# Substitutions in a minibinder against a Methylococcales polymerase beta nucleotidyltransferase domain-containing protein

Target sequence: MDLIELESVLKHWLSEHTEIELAILFGSYAKGTATDHSDIDFAIKLSSRQGIKAGDKLAYIQQLSILLSRDIDLIDLRSVGQPLLAQIIKYGKRLLGSDADYAQLAINNINSIQDFTPYIERMLTERRKRWLVNG

Starting binder sequence: QPPESPVARMRRAAVREFIRKNPELAPAARVLNAIILGEPDELERLEENPETRRLVANPENRRAVARGVKREIKEEAKRRARRARRQ

Here is the predicted structure of the unmutated complex.
């Protein structure tokens, strides 16, 4: 399934689910690195501040898995944390939502980084580990 | 290279505008940007500068950068909405 067909199916499905106000395709399909075996990474935000209930999440995954003949990794944007939020923002492709919705997502990303210092130490430590392993 | 998302482009524009308005805080704003983009090579390069470390160590600077960049993100979203209506 190519990206154009994938987006068409997802946008049609979204049109039948008006409770969804923001939807982002991310991961290998959004990056253009997907293979025939790649899962579909899909993030949504419901208008309900309660987020996605477990039963509804399973139902969405089942419906989408049937439509797309692929495994679905469904992420709730109301509860997503780091580092996944940064990946969704950096590489995600908008399927539904306004610029204002996207601005709020970027603001939430900054809010999730309450203190620069711990993130600096974590990132530099992980970089040094790659250096030690590779060479 | 994968294409940068619209959110990432909006944030980059907001950081650029914050720096233009607050040049004394530019090193701290670049550190924030490297953290939220997950760019450890850039973060290491920035942290080699003692002035950058001093600016980032000050919690008032960190708060000013975070608040200012968030404000610029909202303004960039407004600018994009106005452009779309004209087109």
């Amino acid at each position: 399934m190519d990206l154009i067909e994938l987006e068409s199916v997802l946008k049609h499905w979204l049109s039948e689910h008006t409770e969804i106000e923001l939807a982002i395709l991310f991961g290998s399909y959004a990056k253009g690195t997907a293979t025939d075996h790649s899962d579909i990474d899909f993030a949504i935000k419901l208008s309900s501040r309660q987020g996605i209930k477990a039963g509804d999440k399973l139902a969405y995954i089942q419906q989408l898995s049937i439509l797309l003949s692929r495994d679905i990794d469904l992420i709730d944007l109301r509860s997503v944390g780091q580092p996944l939020l940064a990946q969704i923002i950096k590489y995600g492709k908008r399927l539904l939502g306004s610029d204002a919705d996207y601005a709020q997502l970027a603001i939430n990303n900054i809010n999730s980084i309450q203190d620069f210092t711990p993130y600096i130490e974590r990132m530099l430590t992980e970089r040094r580990k790659r250096w030690l392993v590779n060479g | 290279q994968p294409p940068e998302s619209p959110v990432a482009r909006m944030r980059r524009a907001a950081v650029r505008e914050f720096i233009r308005k607050n040049p004394e805080l530019a090193p701290a704003a670049r550190v924030l940007n490297a953290i939220i983009l997950g760019e450890p090579d850039e973060l290491e390069r920035l942290e080699e500068n003692p002035e950058t470390r001093r600016l980032v160590a000050n919690p008032e600077n960190r708060r000013a950068v975070a608040r200012g960049v968030k404000r610029e993100i909202k303004e960039e979203a407004k600018r994009r909405a106005r452009r779309a209506r004209r087109q």

All structures and outcomes described here are computed predictions, assessed where the two proteins meet, rather than measurements.

## p.Leu43Val

What does p.Leu43Val, in the binder's third helix, do to the starting design?

Predicted affinity is about the same. Leucine rests against the target's Met123, and the shorter valine still reaches it, so either hydrophobic side chain seems adequate. The starting design remains the running best.

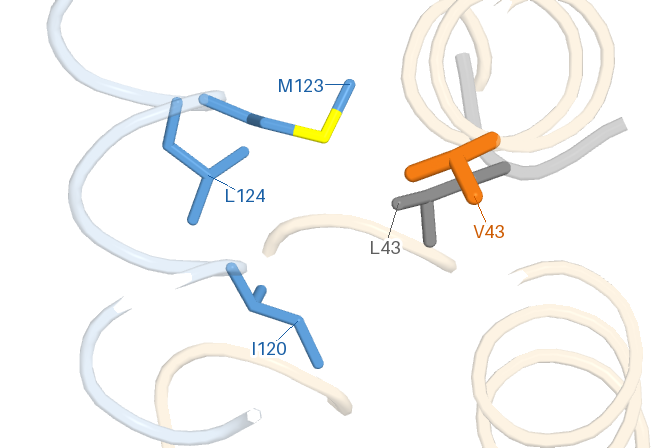
p.Leu43Val beside the target's Ile120, Met123 and Leu124, with the old side chain gray, the new one orange and target residues blue. These views use one predicted model apiece and draw its polar contacts as dashes; the text goes by what most predictions agree on, which may be fewer bonds.

## p.Pro6Asp

How does the binder fare with p.Pro6Asp at the start of its first helix?

The substitution is expected to help. Proline only grazes the target's Gly92, whereas aspartate forms a salt bridge with Arg94 and lies against Tyr102. Placing a negative charge beside the arginine probably accounts for the gain. This mutant becomes the running best.

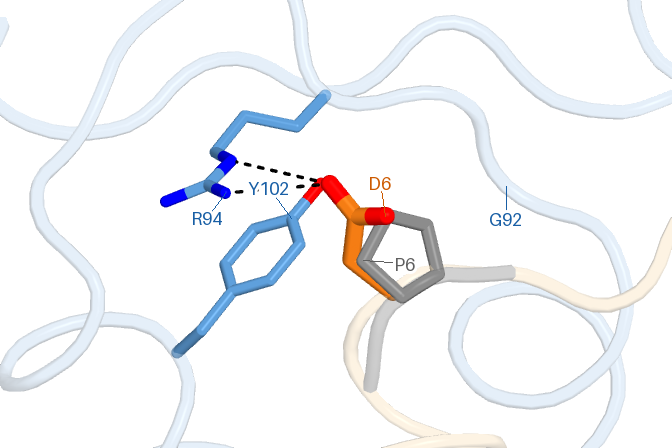
p.Pro6Asp with the target's Gly92, Arg94 and Tyr102.

## p.Arg62Gln

What follows from p.Arg62Gln in the binder's fifth helix?

Predicted affinity increases. Both side chains lean on the target's Phe116, but glutamine's amide also hydrogen-bonds to that residue's backbone. The added bond plausibly outweighs the loss of a contact between the binder's Val31 and Phe116. Gln62 joins Asp6 in the running best.

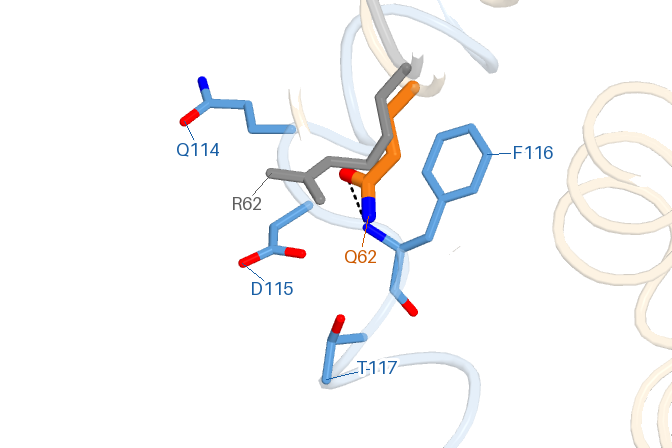
p.Arg62Gln with the target's Gln114, Asp115, Phe116 and Thr117.

## p.Arg11Lys, p.Glu47Leu and p.Lys70Arg

What is the joint effect of p.Arg11Lys, p.Glu47Leu and p.Lys70Arg, in binder helices one, three and five?

The calculation strongly disfavors this mutant. Lys11 meets the target's Ala106, where arginine only brushed Ile89. Leu47 keeps glutamate's contact with Ile120 but loses Leu124. Arg70, like lysine, touches Ile107 and Ile110 and hydrogen-bonds to Asn111.

Elsewhere, the binder's Val31 shifts from Ile120 to Phe116, its Ile35 leaves Met123, and its Asp41 loses a salt bridge with Arg130. These losses may contribute, but no single substitution can be blamed. None is kept.

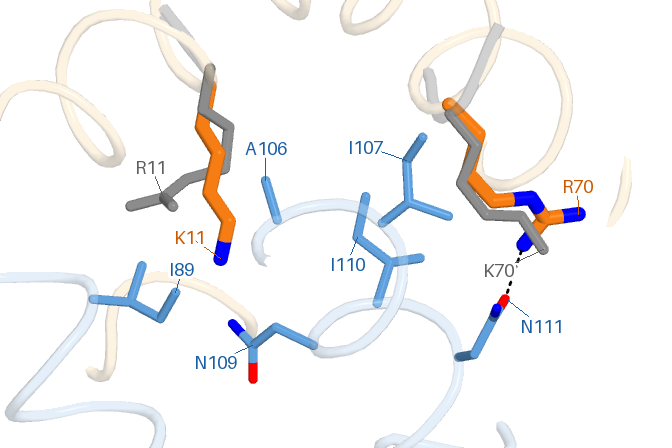
p.Lys70Arg and p.Arg11Lys with the target's Ile89, Ala106, Ile107, Asn109, Ile110 and Asn111.

## p.Met10Phe

Does an aromatic ring in the binder's first helix, from p.Met10Phe, make a difference?

The calculation sees little difference. Phenylalanine covers the same target residues as methionine, Asp99 and Ala103, so the ring finds no new partner. The binder's Asp6 also ends up near the like-charged Asp99. Met10 stays.

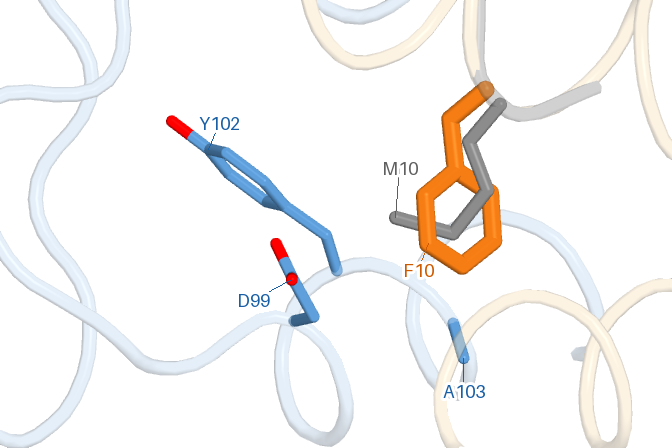
p.Met10Phe with the target's Asp99, Tyr102 and Ala103.

## p.Glu44Arg

What happens when p.Glu44Arg reverses a charge on the binder's third helix?

Predicted affinity hardly moves. Glutamate forms a salt bridge with the target's Arg127, while arginine still touches that residue but puts two positive charges together. The bridge from the binder's Asp41 to Arg130 also disappears. The contacts do not explain this tolerance, though solvent-exposed ion pairs often contribute little. Glu44 is retained.

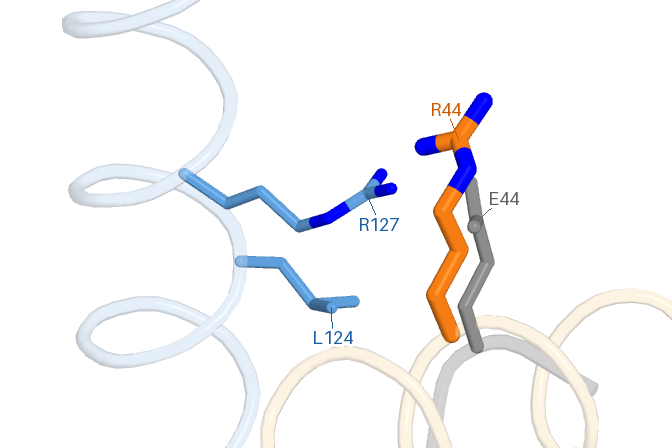
p.Glu44Arg with the target's Leu124 and Arg127.

## p.Gln62Ile

How does p.Gln62Ile, in the binder's fifth helix, compare with the running best?

It is expected to hurt. Isoleucine still lies against the target's Phe116, but its hydrocarbon side chain cannot make glutamine's hydrogen bond to the backbone there, which is the likely cost. The binder's Asp41 also parts from Arg130. The substitution is dropped.

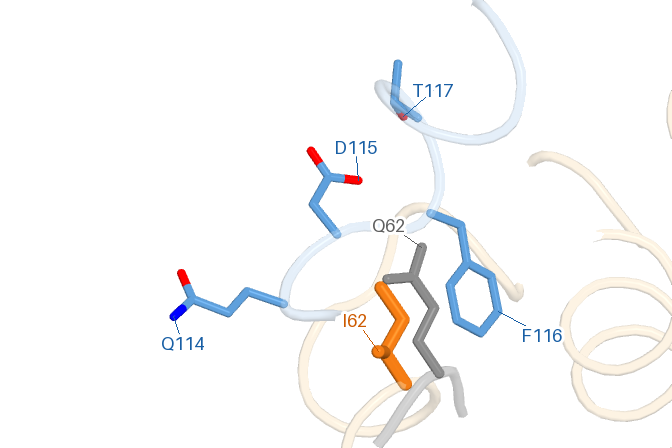
p.Gln62Ile with the target's Gln114, Asp115, Phe116 and Thr117.

## p.Gln62Ala

And what does p.Gln62Ala do at the same binder position?

Predicted affinity decreases. Alanine touches the target's Asp115 and Phe116 but lacks the hydrogen bond. Binder residues Val31, Leu32 and Val56 gain hydrophobic contacts, while Ile35 loses the target's Ile113 and Ile120, and Asp41 loses Arg130.

Arginine, isoleucine and alanine all reach Phe116, yet only glutamine bonds to its backbone, which suggests that this bond sets it apart. Gln62 stays.

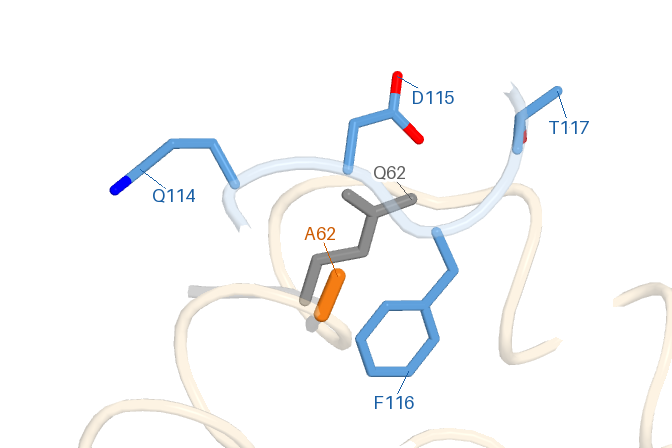
p.Gln62Ala with the target's Gln114, Asp115, Phe116 and Thr117.

## p.Glu47Met

What comes of removing a charge from the binder's third helix with p.Glu47Met?

The calculation has no clear preference. Glutamate touches the target's Ile120 and Leu124, and methionine only Ile120. A better hydrophobic match may offset the narrower contact. The running best is unchanged.

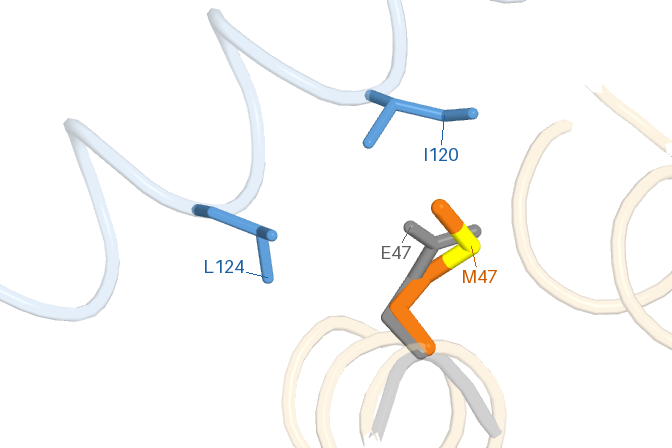
p.Glu47Met with the target's Ile120 and Leu124.

## p.Ala66Val

How does the binder's fifth helix take p.Ala66Val?

Predicted affinity falls sharply. Alanine just skims the target's Ile110, whereas valine presses against Phe116. The binder's Leu32 gains Ile113, but its Ile35 loses both Ile113 and Ile120. The branched side chain may crowd this hydrophobic cluster, and valine also suits a helix less well than alanine. Ala66 is retained.

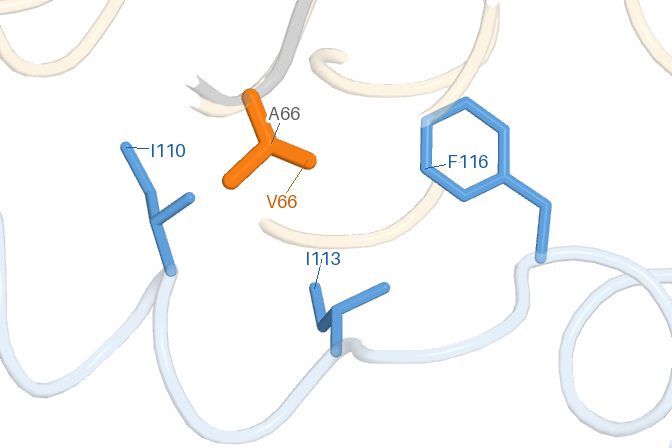
p.Ala66Val with the target's Ile110, Ile113 and Phe116.

## p.Leu32Thr

What is the effect of p.Leu32Thr in the binder's second helix?

This mutant is heavily disfavored by the calculation. Leucine sits against the ring of the target's Phe116, but the shorter, more polar threonine has no lasting contact with the target. The binder's Ile35 also loses Ile113, Asp41 its bridge to Arg130, and Glu44 its packing against Arg127. Leucine appears to hold a wider patch in place, and it stays.

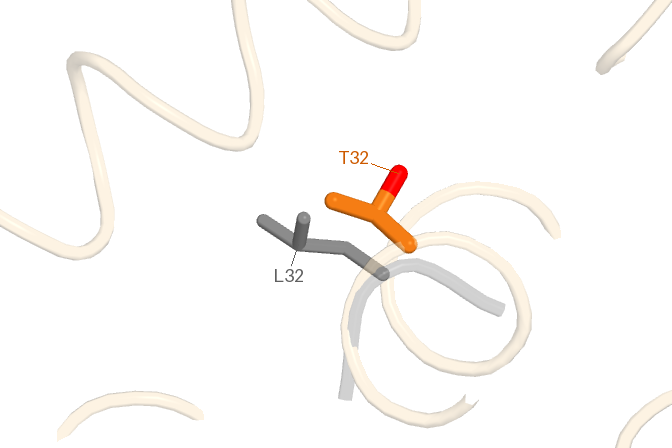
p.Leu32Thr, with the old binder laid onto the new pose and no target residue close enough to draw.

## p.Pro2Leu

Does p.Pro2Leu, in the binder's N-terminal loop, matter?

No real change in affinity is predicted. Leucine touches the target's Lys31 and Tyr91 just as proline does, suggesting that this end of the chain is not very selective. Pro2 remains.

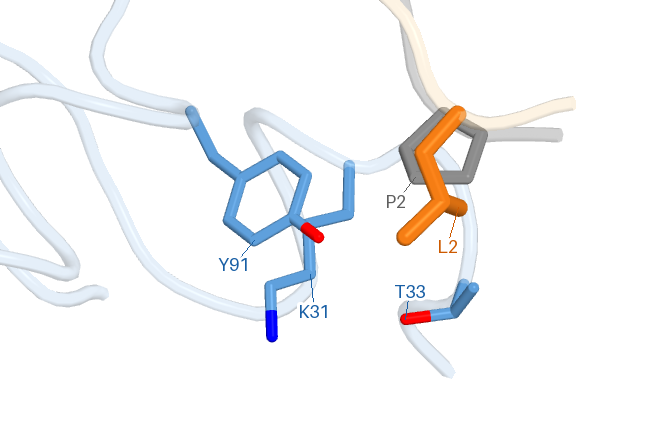
p.Pro2Leu with the target's Lys31, Thr33 and Tyr91.

## p.Val7Ile

What does one more carbon, from p.Val7Ile, do in the binder's first helix?

Predicted affinity stays roughly level. Isoleucine keeps valine's contacts with the target's Ile89 and Tyr102 and exchanges Ala106 for Leu105, apparently an even trade. The binder's Asp41 loses its bridge to Arg130 here too, so that bridge is probably a poor guide to the outcome. The substitution is not kept.

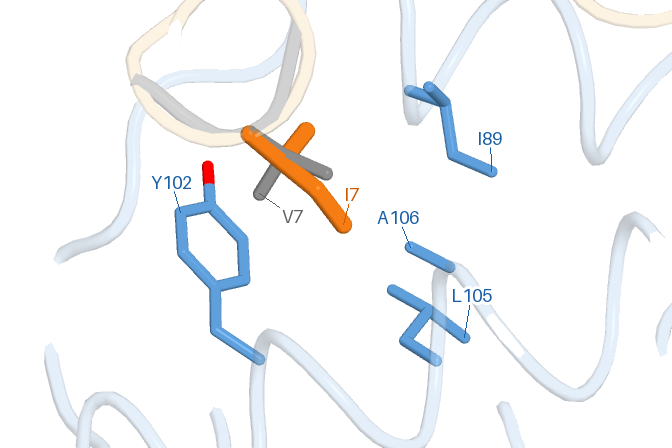
p.Val7Ile with the target's Ile89, Tyr102, Leu105 and Ala106.

## p.Arg11Pro

How does the design respond to p.Arg11Pro within the binder's first helix?

Predicted affinity increases markedly. Arginine makes only glancing contact with the target's Ile89, and proline only glancing contact with Ala106. The binder's Glu4 now meets Lys90, while its Arg12 comes near that same positive charge. Its Ile35 loses Ile120, Ile36 loses Ile113, and Asp41 loses Arg130.

These contacts do not explain so large a gain. Proline restricts the backbone and cannot donate a helical hydrogen bond, so it may reshape the binder's N-terminal segment. This mutant becomes the running best.

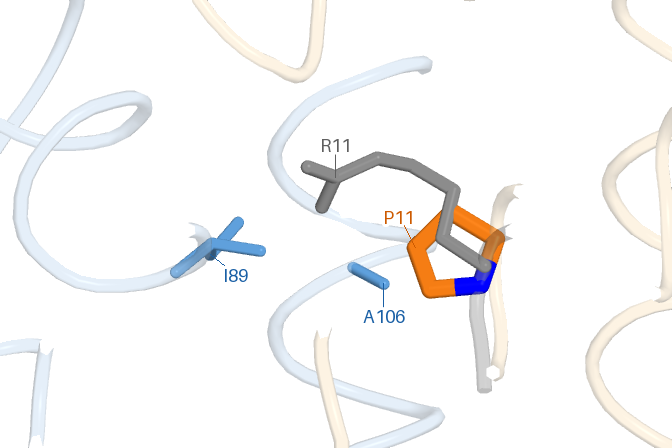
p.Arg11Pro with the target's Ile89 and Ala106.

## p.Val7Thr, p.Ile36Ser and p.Glu47Met

What do p.Val7Thr, p.Ile36Ser and p.Glu47Met, in the binder's first three helices, do together?

The combination is favored by the calculation. In the running best, Val7 touches only the target's Tyr102. Thr7 nestles among Ile24, Ile89, Gly92, Lys93 and Tyr102, and its hydroxyl allows hydrogen bonds to the backbone of Ile88, Ile89 and Gly92. Its own backbone bonds to Gly92 and Tyr102.

Ser36 keeps a hydrogen bond from its backbone to the target's Asn109 but gives up isoleucine's packing against Asn109 and Ile110. Met47 again holds Ile120 without Leu124. Elsewhere, the binder's Asp6 gains Lys93 and a hydrogen bond to the Arg94 backbone, Ile35 regains Ile120, and Pro2 and Glu4 lose their contacts.

Thr7's network is a plausible source of the gain, and p.Glu47Met alone was neutral earlier, but neither Thr7 nor Ser36 is tested separately. All three enter the running best.

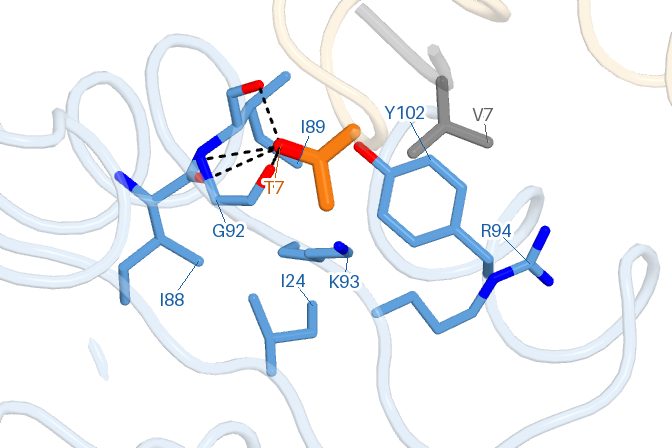
p.Val7Thr with the target's Ile24, Ile88, Ile89, Gly92, Lys93, Arg94 and Tyr102.

## p.Pro40Lys

What results from p.Pro40Lys at the start of the binder's third helix?

The substitution is expected to be about neutral. Proline rests on the target's Met123 and Arg127, while lysine scarcely reaches Met123. The binder's Val31 also loses Ile120, Ile35 loses Met123, and Asp41 loses a salt bridge with Arg127. Why these losses cost so little is unclear. Pro40 stays.

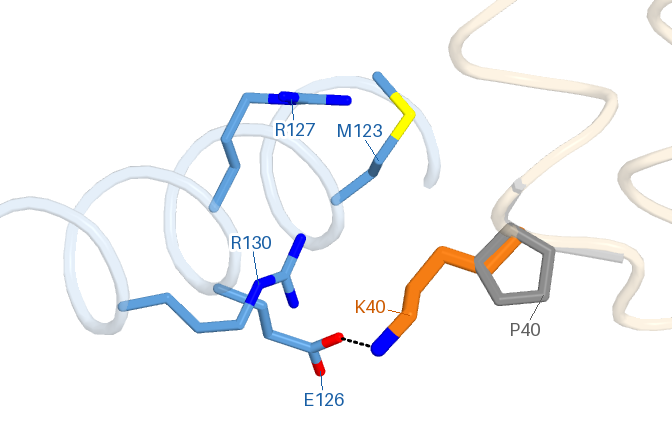
p.Pro40Lys with the target's Met123, Glu126, Arg127 and Arg130.

## p.Leu37Met

How does p.Leu37Met, in the binder's second helix, compare with the running best?

Predicted affinity is essentially unchanged. Both side chains lie against the target's Ile89 and Lys90, as might be expected of hydrophobic residues of similar size. Leu37 is retained.

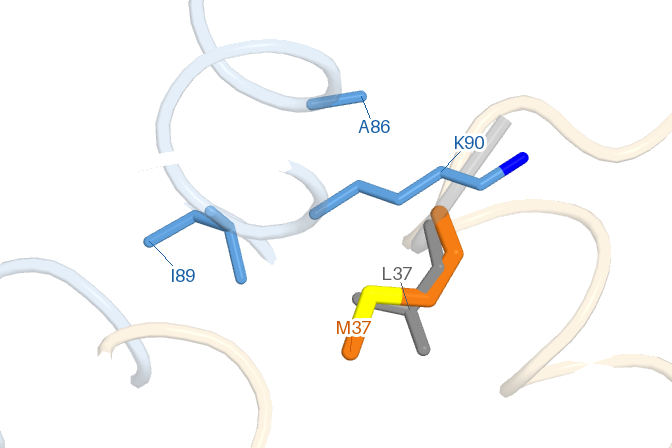
p.Leu37Met with the target's Ala86, Ile89 and Lys90.

## The best design and what the target wants

The best design carries p.Pro6Asp, p.Val7Thr, p.Arg11Pro, p.Ile36Ser, p.Glu47Met and p.Arg62Gln. The calculation favors it strongly over the start and models its interface with confidence.

Final binder sequence: QPPESDTARMPRAAVREFIRKNPELAPAARVLNAISLGEPDELERLMENPETRRLVANPENQRAVARGVKREIKEEAKRRARRARRQ

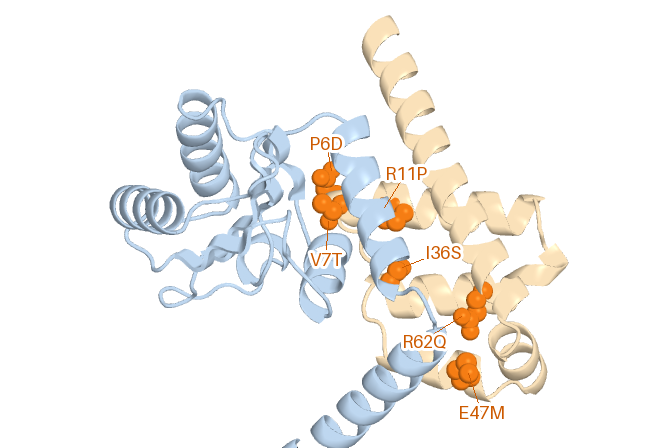
The final complex, with the target pale blue, the binder pale orange and side chains that differ from the start as orange spheres.

The predictions favor hydrophobic cover for the target's helical patch of Ile110, Ile113, Phe116, Ile120 and Met123. Binder residues Leu32 and Ile35 are central, supported by Val31, Leu43 and Val56. Position 32 prefers leucine to the small, polar threonine, and position 66 prefers alanine to the bulkier valine.

The calculation also favors polar groups that reach the target's backbone. Binder position 62 does best with glutamine bonded to Phe116, so arginine, isoleucine and alanine are best avoided there. Asp6 and Thr7 engage the target from Ile88 to Arg94, although threonine is favored only as part of a combination. Proline is strongly favored at binder position 11, for reasons that remain uncertain.

The tested substitutions at binder positions 2, 10, 37, 40, 43 and 44 change little, as does methionine alone at 47, and salt bridges to the target's Arg127 and Arg130 appear dispensable. Above all, the predictions favor keeping the hydrophobic fit around the target's Phe116 intact while adding hydrogen bonds to its exposed backbone.